The target is bacterial 5-hydroxyisourate hydrolase.

Target sequence: MGYLTTHVLDTARGCPAVGLGIRLERLDDGRAESLSTMVTNDDGRLDSPLLSGAAHRAGTYQLIFSVGDYHAAIGDPNARRFLDVVVVRFRIHEADAHYHVPLLLSPYGYTTYRGS

Starting nanobody, numbered sequentially rather than by an antibody scheme: EVQLVESGGGVVQPGGSLRLSCAASGFTFSKYTMSWVRQAPGKGPEWVSSITGKLKVAMYADSVKGRFTISRDNSKNTLYLQMNSLRPEDTALYYCAKDGFRAEGLKRSSQGTLVTVSS

Folding the sequences together gives this model.
Amino acid sequence: MGYLTTHVLDTARGCPAVGLGIRLERLDDGRAESLSTMVTNDDGRLDSPLLSGAAHRAGTYQLIFSVGDYHAAIGDPNARRFLDVVVVRFRIHEADAHYHVPLLLSPYGYTTYRGS
Amino acid sequence: EVQLVESGGGVVQPGGSLRLSCAASGFTFSKYTMSWVRQAPGKGPEWVSSITGKLKVAMYADSVKGRFTISRDNSKNTLYLQMNSLRPEDTALYYCAKDGFRAEGLKRSSQGTLVTVSS
């Protein structure tokens, strides 16, 4: 059973990024289709996977992290001075695999990768 | 079985106020982010607001910021939406969701509560 998950950590503060908006899109034939819009919970995670079951299938996807809104909401003095939205485009090849795509976030940089 | 029951909708003039409630059962309410979603006639679902479980961090769509306030009472397993300064474009069926809003799943398991703002 395959899943798509994420986890957002606020590395500038050493804590989970709580209340950060995330949109998931699937790209087909040059068109973006919005599949899900969610917000991170108290642990910087989502209460449910972004994709699961039959919806978790091979294709091209992107996660759109509303980091500027997050930084503004918590009162970061550098909100939107550099990062406003972080977009991570990736492919799912194995419908039964788990894909974990976390975001390590600060106002001037981020790291993402495929976790496990 | 997860159950969500909305109430508090009605007909109100522009500028008026309503308070919506969502009674939840069948899961540990305090552990989950809860959301309000609305669907106007002939339109797709639109996320309105979310509030996290224990820290109660609230987020709002730009169209409702400053007018709507989401809240929750974890001891009563109840989610609320205080809607002030209502406008005709707020007319919609309002329903609550466990977790965040999902565009791929228009849930029909809850009835929602209808809000009509008309002059």

Every structure here is computed, and every verdict on binding comes from a predicted score for the interface, not from a measurement.

## Design 1: position 103

The binder's Ala103 rests against target Leu35, and their backbones share a hydrogen bond. What does p.Ala103Glu do?

Result: The design ranks about the same, so the starting nanobody remains the reference. Glu103 keeps the backbone bond but lies near the like charge of target Glu33. The bond needs no particular side chain, which may explain the tolerance.

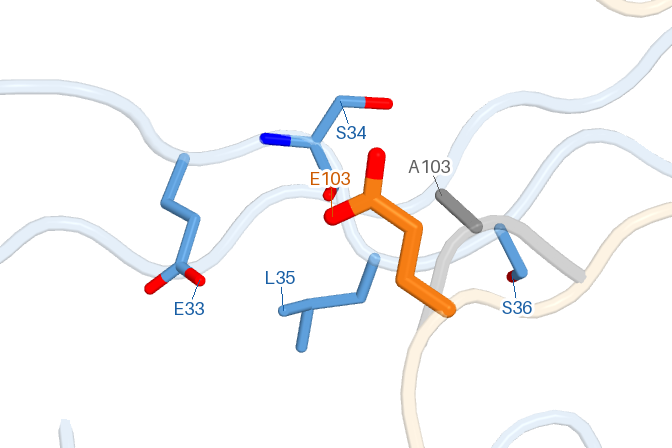
The p.Ala103Glu site, with the old side chain gray, the new one orange, and target Glu33, Ser34, Leu35 and Ser36 blue. Here and below, any dashes link polar atoms that lie close in one sampled model; the text counts only contacts that most of the models share.

## Design 2: position 54

Binder Lys54 hydrogen-bonds to target Asp42 through its backbone. Does exchanging one positive residue for another, p.Lys54Arg, matter?

Result: Predicted binding is essentially unchanged, and the reference stays. Arg54 makes the same bond and carries the same charge, so the target probably sees little difference.

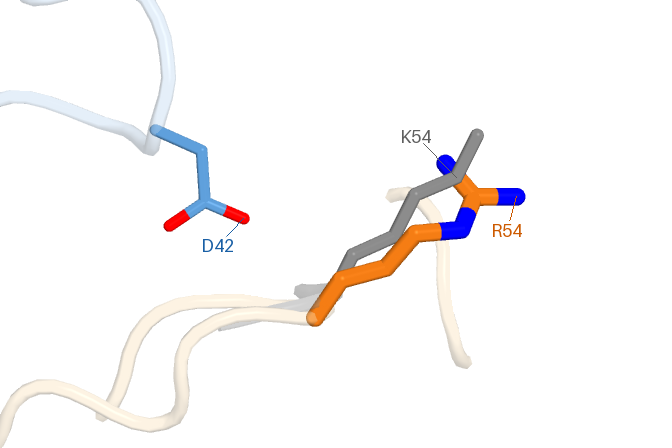
The p.Lys54Arg site beside target Asp42.

## Design 3: position 50

Binder Ser50 only grazes target Val39. How does a large aromatic ring fare here, in p.Ser50Phe?

Result: The modelled interface deteriorates, and the mutation is dropped. Phe50 reaches target Gly19 and Val39, but binder Thr52 loses its packing against target Asn41. The ring may win its contacts by displacing a neighbour.

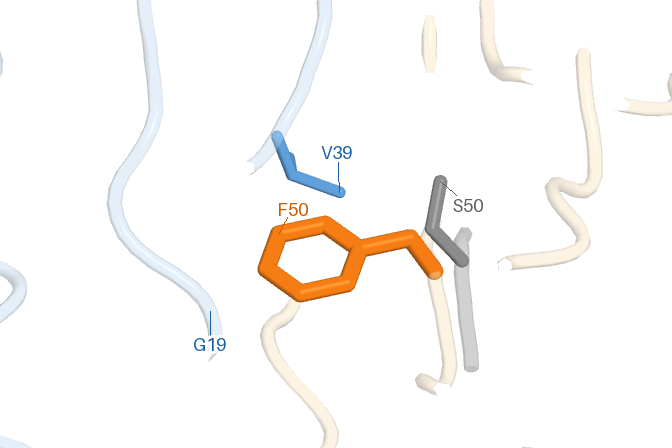
The p.Ser50Phe site with target Gly19 and Val39.

## Design 4: position 99

Binder Asp99 hydrogen-bonds to target Ser48 and lies against target Asp47, another acid. What follows when p.Asp99Glu lengthens the side chain and keeps the charge?

Result: This design is predicted to bind more tightly and becomes the reference. Glu99 retains those contacts, touches target Met38 and bonds to the backbone of Asp47 and Ser48. Binder Arg102 also gains bonds to target Ser48 and the Leu50 backbone. The extra reach apparently improves hydrogen bonding, although the like charges remain close.

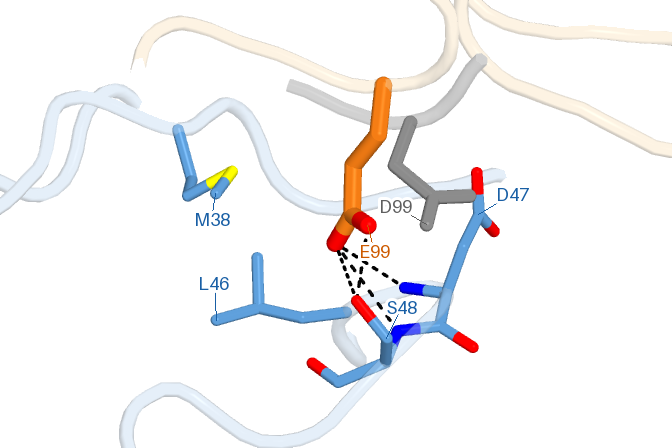
The p.Asp99Glu site among target Met38, Leu46, Asp47 and Ser48.

## Design 5: positions 32 and 52

Binder Tyr32 leans on target Asp47, while binder Thr52 touches target Val18 and Asn41 and hydrogen-bonds to Asp42. What comes of p.Tyr32Arg/p.Thr52Met?

Result: By the model, the design is far less likely to bind, and neither mutation is kept. The binder cannot be placed reliably, so its contacts are unknown. Losing the threonine hydroxyl is a plausible cause, but the two mutations are not separated.

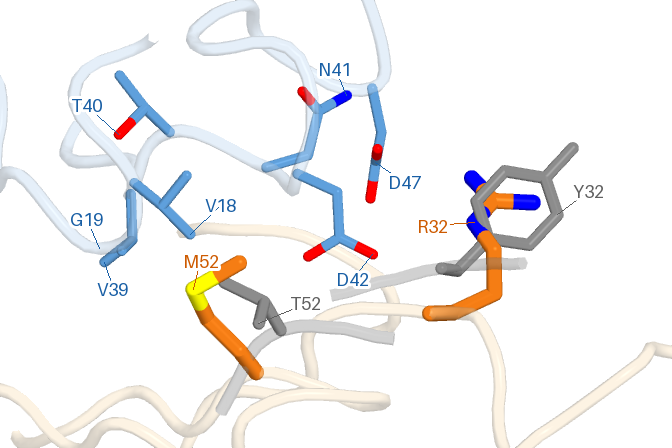
The p.Tyr32Arg/p.Thr52Met sites with target Val18, Asn41, Asp42 and Asp47.

## Design 6: position 100

Binder Gly100 lightly brushes target Thr37 and Met38. What happens when p.Gly100Met gives it a side chain?

Result: The design ranks far worse than the reference. Met100 meets target Met38 and Ser48, but binder Glu99 loses both Met38 and its bond to the target's Asp47 backbone. The new side chain seems to compete with Glu99 for space.

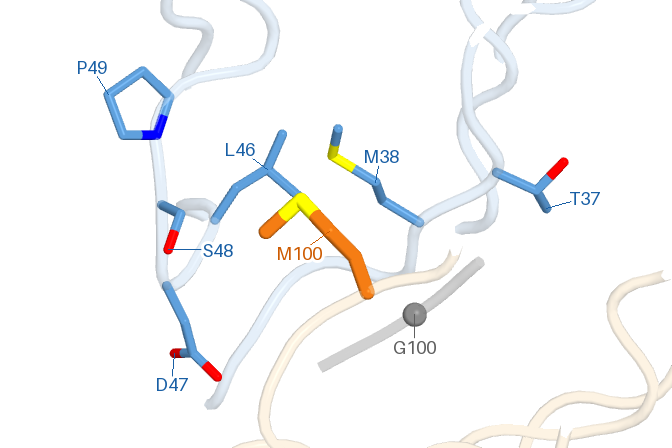
The p.Gly100Met site with target Thr37, Met38, Asp47 and Ser48.

## Design 7: position 50

In the current reference, binder Ser50 sits against target Val39. How does a polar amide, p.Ser50Asn, compare?

Result: It is far inferior by the score, so serine stays. Asn50 still touches Val39, yet binder Glu99 loses its hold on target Met38 and the Asp47 backbone. As with phenylalanine, added bulk may shift how the binder sits.

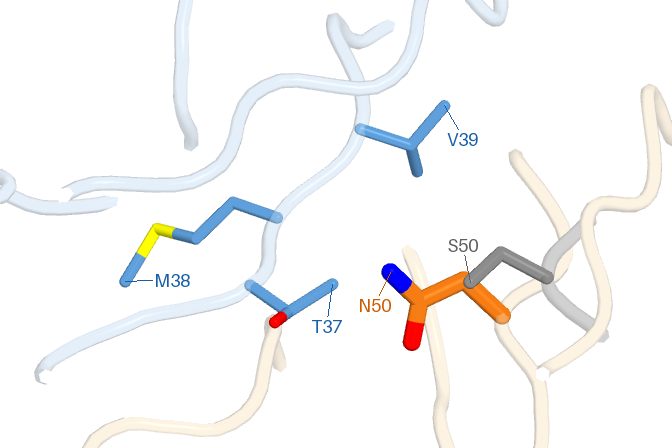
The p.Ser50Asn site with target Thr37, Met38 and Val39.

## Design 8: position 100

Return to binder Gly100 and its faint contact with target Thr37 and Met38. What about a shorter, branched side chain, p.Gly100Thr?

Result: Predicted binding is much weaker, and glycine is retained. Thr100 touches Met38, while binder Glu99 again loses that residue and its bond to the target's Asp47 backbone. Two different side chains cause similar losses, suggesting a need for glycine's small size or backbone freedom.

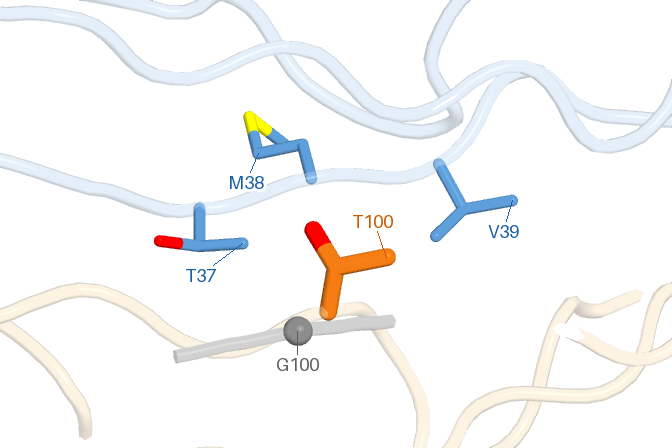
The p.Gly100Thr site with target Thr37, Met38 and Val39.

## Design 9: positions 32 and 107

Binder Tyr32 lies against target Asp47, and binder Lys107 has no lasting contact with the target. Where does p.Tyr32Lys/p.Lys107Glu rank?

Result: It ranks better, and both mutations join Glu99 in the new reference. Lys32 only skims Asp47, and Glu107 makes no consistent contact, so the contacts do not explain the gain. A positive charge near Asp47 could help, but neither mutation can be credited alone.

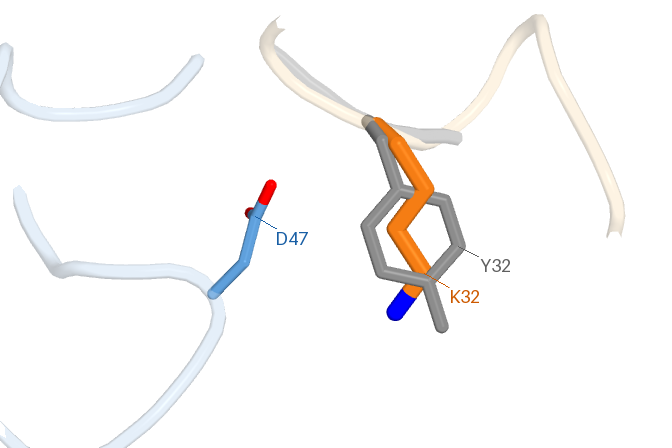
The p.Tyr32Lys site beside target Asp47.

## Design 10: positions 101 and 103

Binder Phe101 and Ala103 form backbone-to-backbone hydrogen bonds with target Thr37 and Leu35, respectively, and Ala103 also rests on Leu35. What is the effect of p.Phe101Leu/p.Ala103Leu?

Result: The modelled interface improves, making this the reference. Both backbone bonds persist and Leu103 touches target Ser34 as well as Leu35, although binder Glu104 loses contact with target Ala55. Broader packing along this target strand may contribute, but the share of each leucine is unknown.

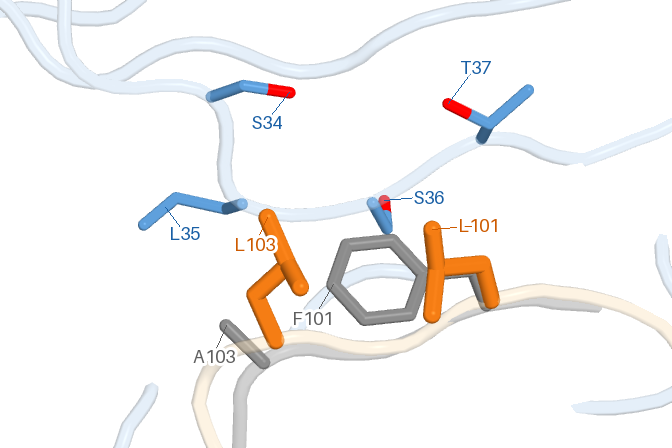
The p.Phe101Leu/p.Ala103Leu sites along target Ser34, Leu35, Ser36 and Thr37.

## Design 11: positions 50 and 100

Binder Ser50 contacts target Val39, and binder Gly100 just reaches target Thr37 and Met38. How do these sites respond to charges, in p.Ser50Asp/p.Gly100Lys?

Result: The design ranks far worse and is set aside. No dependable arrangement of the complex emerges. Both positions have already resisted larger residues, and burying a charge could add to that cost.

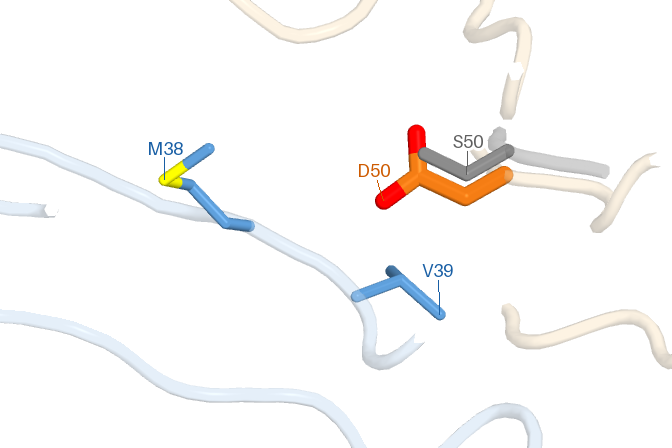
The p.Ser50Asp site with target Met38 and Val39.

## Design 12: position 101

Binder Leu101 pairs with target Thr37, backbone to backbone. Does the side-chain change p.Leu101Asp make a difference?

Result: The model finds the design much less likely to bind, so leucine stays. Asp101 has no stable target contact. Binder Glu99 gains a bond to the target's Val39 backbone but loses Leu46 and its bond to the Asp47 backbone. Phenylalanine and leucine both support the pairing, so a hydrophobic residue may help hold this loop in shape.

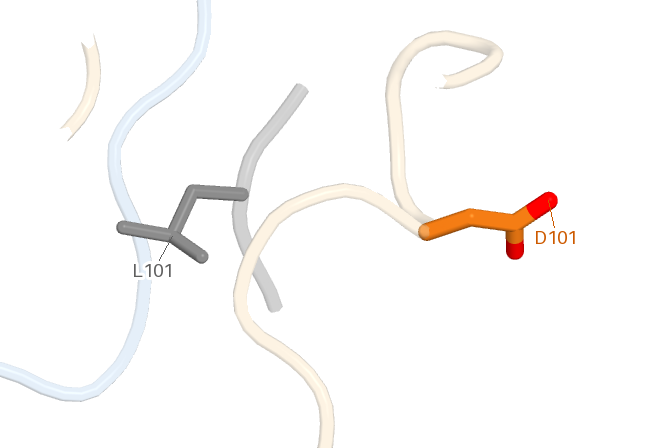
The p.Leu101Asp site, with the old binder laid onto the new pose.

## Design 13: positions 33 and 52

The backbone of binder Thr33 bonds to target Asp47, while binder Thr52 touches target Asn41 and bonds to Asp42. What does p.Thr33Leu/p.Thr52Ala bring?

Result: It is far inferior by the score, and the reference stands. The model settles on no trustworthy placement. Alanine lacks the hydroxyl of Thr52, and leucine might crowd position 33; either or both could be responsible.

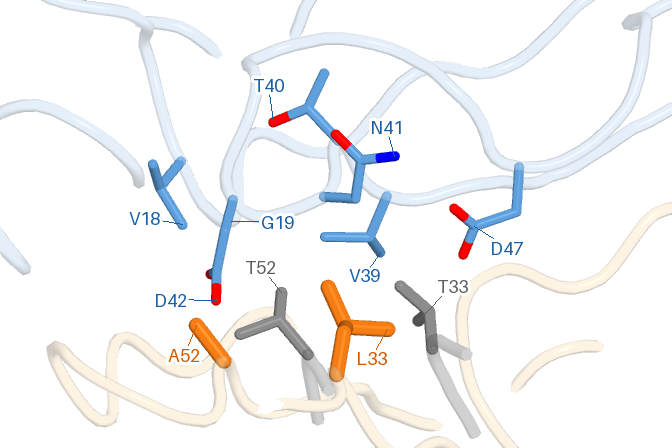
The p.Thr33Leu/p.Thr52Ala sites with target Val39, Asn41, Asp42 and Asp47.

## Design 14: positions 53 and 55

Binder Gly53 grazes target Asp42. Binder Leu55 nestles against target Val18 and Asp42 and bonds to the latter through its backbone. What happens with arginines near this acid, in p.Gly53Arg/p.Leu55Arg?

Result: The modelled interface deteriorates sharply, and the pair is discarded. Arg53 forms a salt bridge with Asp42, but Arg55 keeps no steady contact and binder Thr52 no longer packs against target Asn41. The bridge apparently cannot make up for the lost fit.

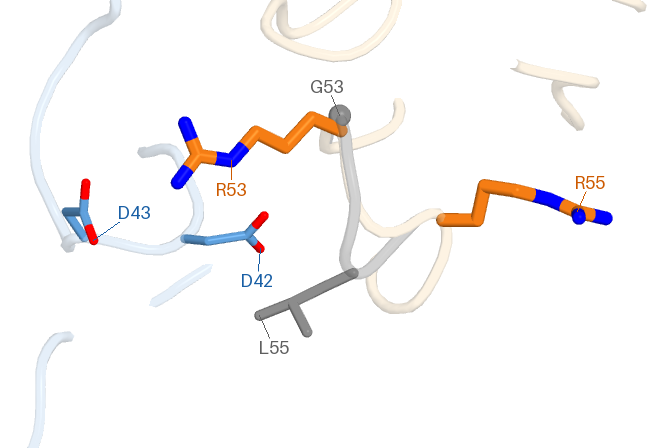
The p.Gly53Arg/p.Leu55Arg sites with target Asp42 and Asp43, the old binder laid onto the new pose.

## Design 15: positions 50 and 53

Binder Ser50 rests on target Val39, and binder Gly53 hardly meets target Asp42. How does p.Ser50Pro/p.Gly53Asn perform?

Result: It is predicted to bind far more weakly and is not carried forward. Local contacts look much the same. Elsewhere, binder Trp47 gains target Met38 and Val39, while binder Lys65 loses its salt bridge to target Asp69. Adding proline and removing glycine both restrict the backbone, which might shift the binder.

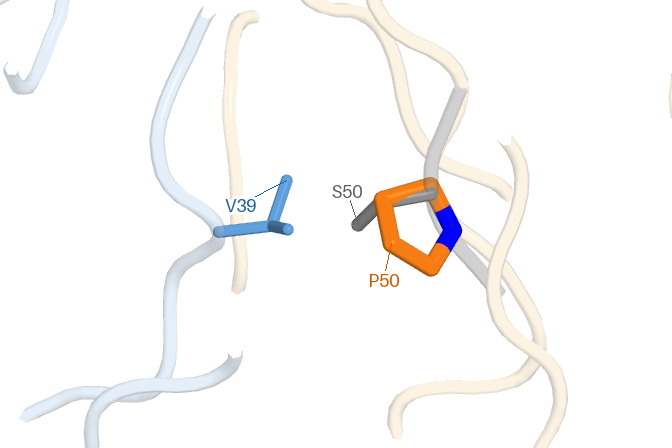
The p.Ser50Pro site beside target Val39.

## Design 16: positions 52 and 102

Binder Thr52 engages target Asn41 and Asp42. Binder Arg102 lies on target Met38 and bonds to Ser48 and the backbone of Pro49 and Leu50. What follows from p.Thr52Asn/p.Arg102Tyr?

Result: The design ranks much worse, leaving the reference in place. Asn52 keeps Asn41 but bonds to the target's Thr40 backbone instead of Asp42. Tyr102 touches target Ser36 and Met38 and retains only the bond to Pro49. Binder Leu55 and Glu99 also lose bonds, so disruption of either polar network may be to blame.

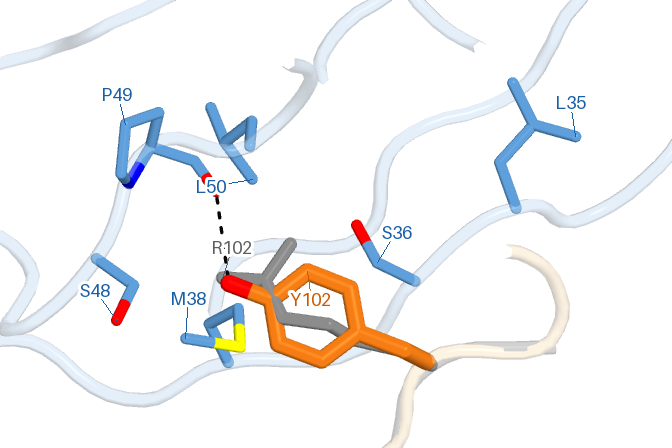
The p.Arg102Tyr site with target Ser36, Met38, Ser48, Pro49 and Leu50.

## Design 17: positions 52 and 54

Binder Thr52 and the backbone of binder Lys54 both bond to target Asp42, and Thr52 also touches target Asn41. What does p.Thr52Phe/p.Lys54Arg do?

Result: Binding is far less likely by the model, and the reference is unchanged. No reliable complex is predicted. Since p.Lys54Arg alone is neutral in the starting nanobody, the likelier cause is Phe52, which is bulky and has no hydroxyl.

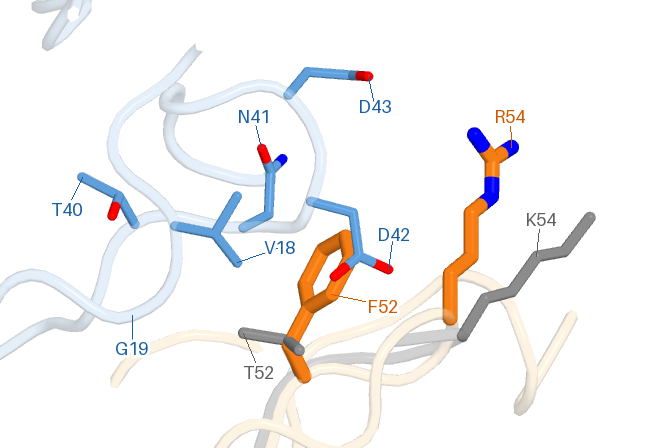
The p.Thr52Phe/p.Lys54Arg sites with target Val18, Asn41 and Asp42, the variant laid onto the earlier design's pose.

## What the target wants

The best overall is design 10, which carries p.Tyr32Lys/p.Asp99Glu/p.Phe101Leu/p.Ala103Leu/p.Lys107Glu. It ranks far better than the start, and its interface is predicted with confidence.

Final sequence: EVQLVESGGGVVQPGGSLRLSCAASGFTFSKKTMSWVRQAPGKGPEWVSSITGKLKVAMYADSVKGRFTISRDNSKNTLYLQMNSLRPEDTALYYCAKEGLRLEGLERSSQGTLVTVSS

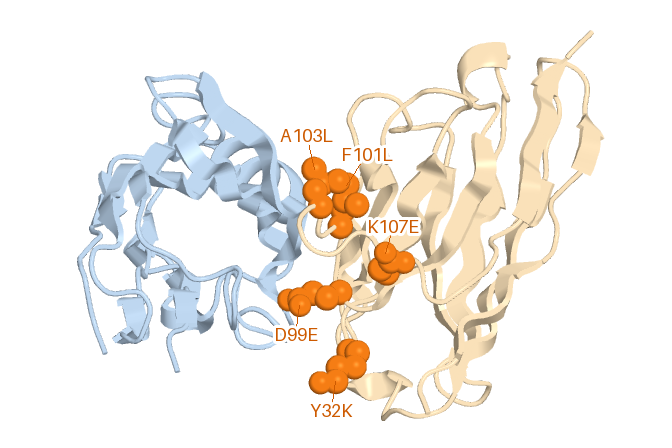
The whole final complex, with the target pale blue, the binder pale orange and the side chains that differ from the start as orange spheres.

The predictions favor a binder whose residues 99 to 103 follow the target's Ser34 to Met38 strand and reach its Leu46 to Leu50 loop. Glutamate at 99, the only gain traced to a single mutation, has the length to bond to that loop's backbone, as does Arg102. Glycine suits 100, and a hydrophobic residue suits 101. The leucines at 101 and 103 are favored as a pair, as are Lys32 and Glu107.

Around target Val18, Val39, Asn41 and Asp42, the predictions favor a small serine at binder position 50 and, on the evidence of paired mutations, a hydroxyl-bearing threonine at 52, glycine at 53 and hydrophobic leucine at 55. Binder Thr33 adds a backbone bond to target Asp47, and binder Lys65 a salt bridge to target Asp69.

The predictions disfavor larger residues at binder positions 50 and 100, aspartate at 101, and every tested pair that replaces Thr52. A new contact, even a salt bridge, is not expected to help if it unseats Thr52 or Glu99.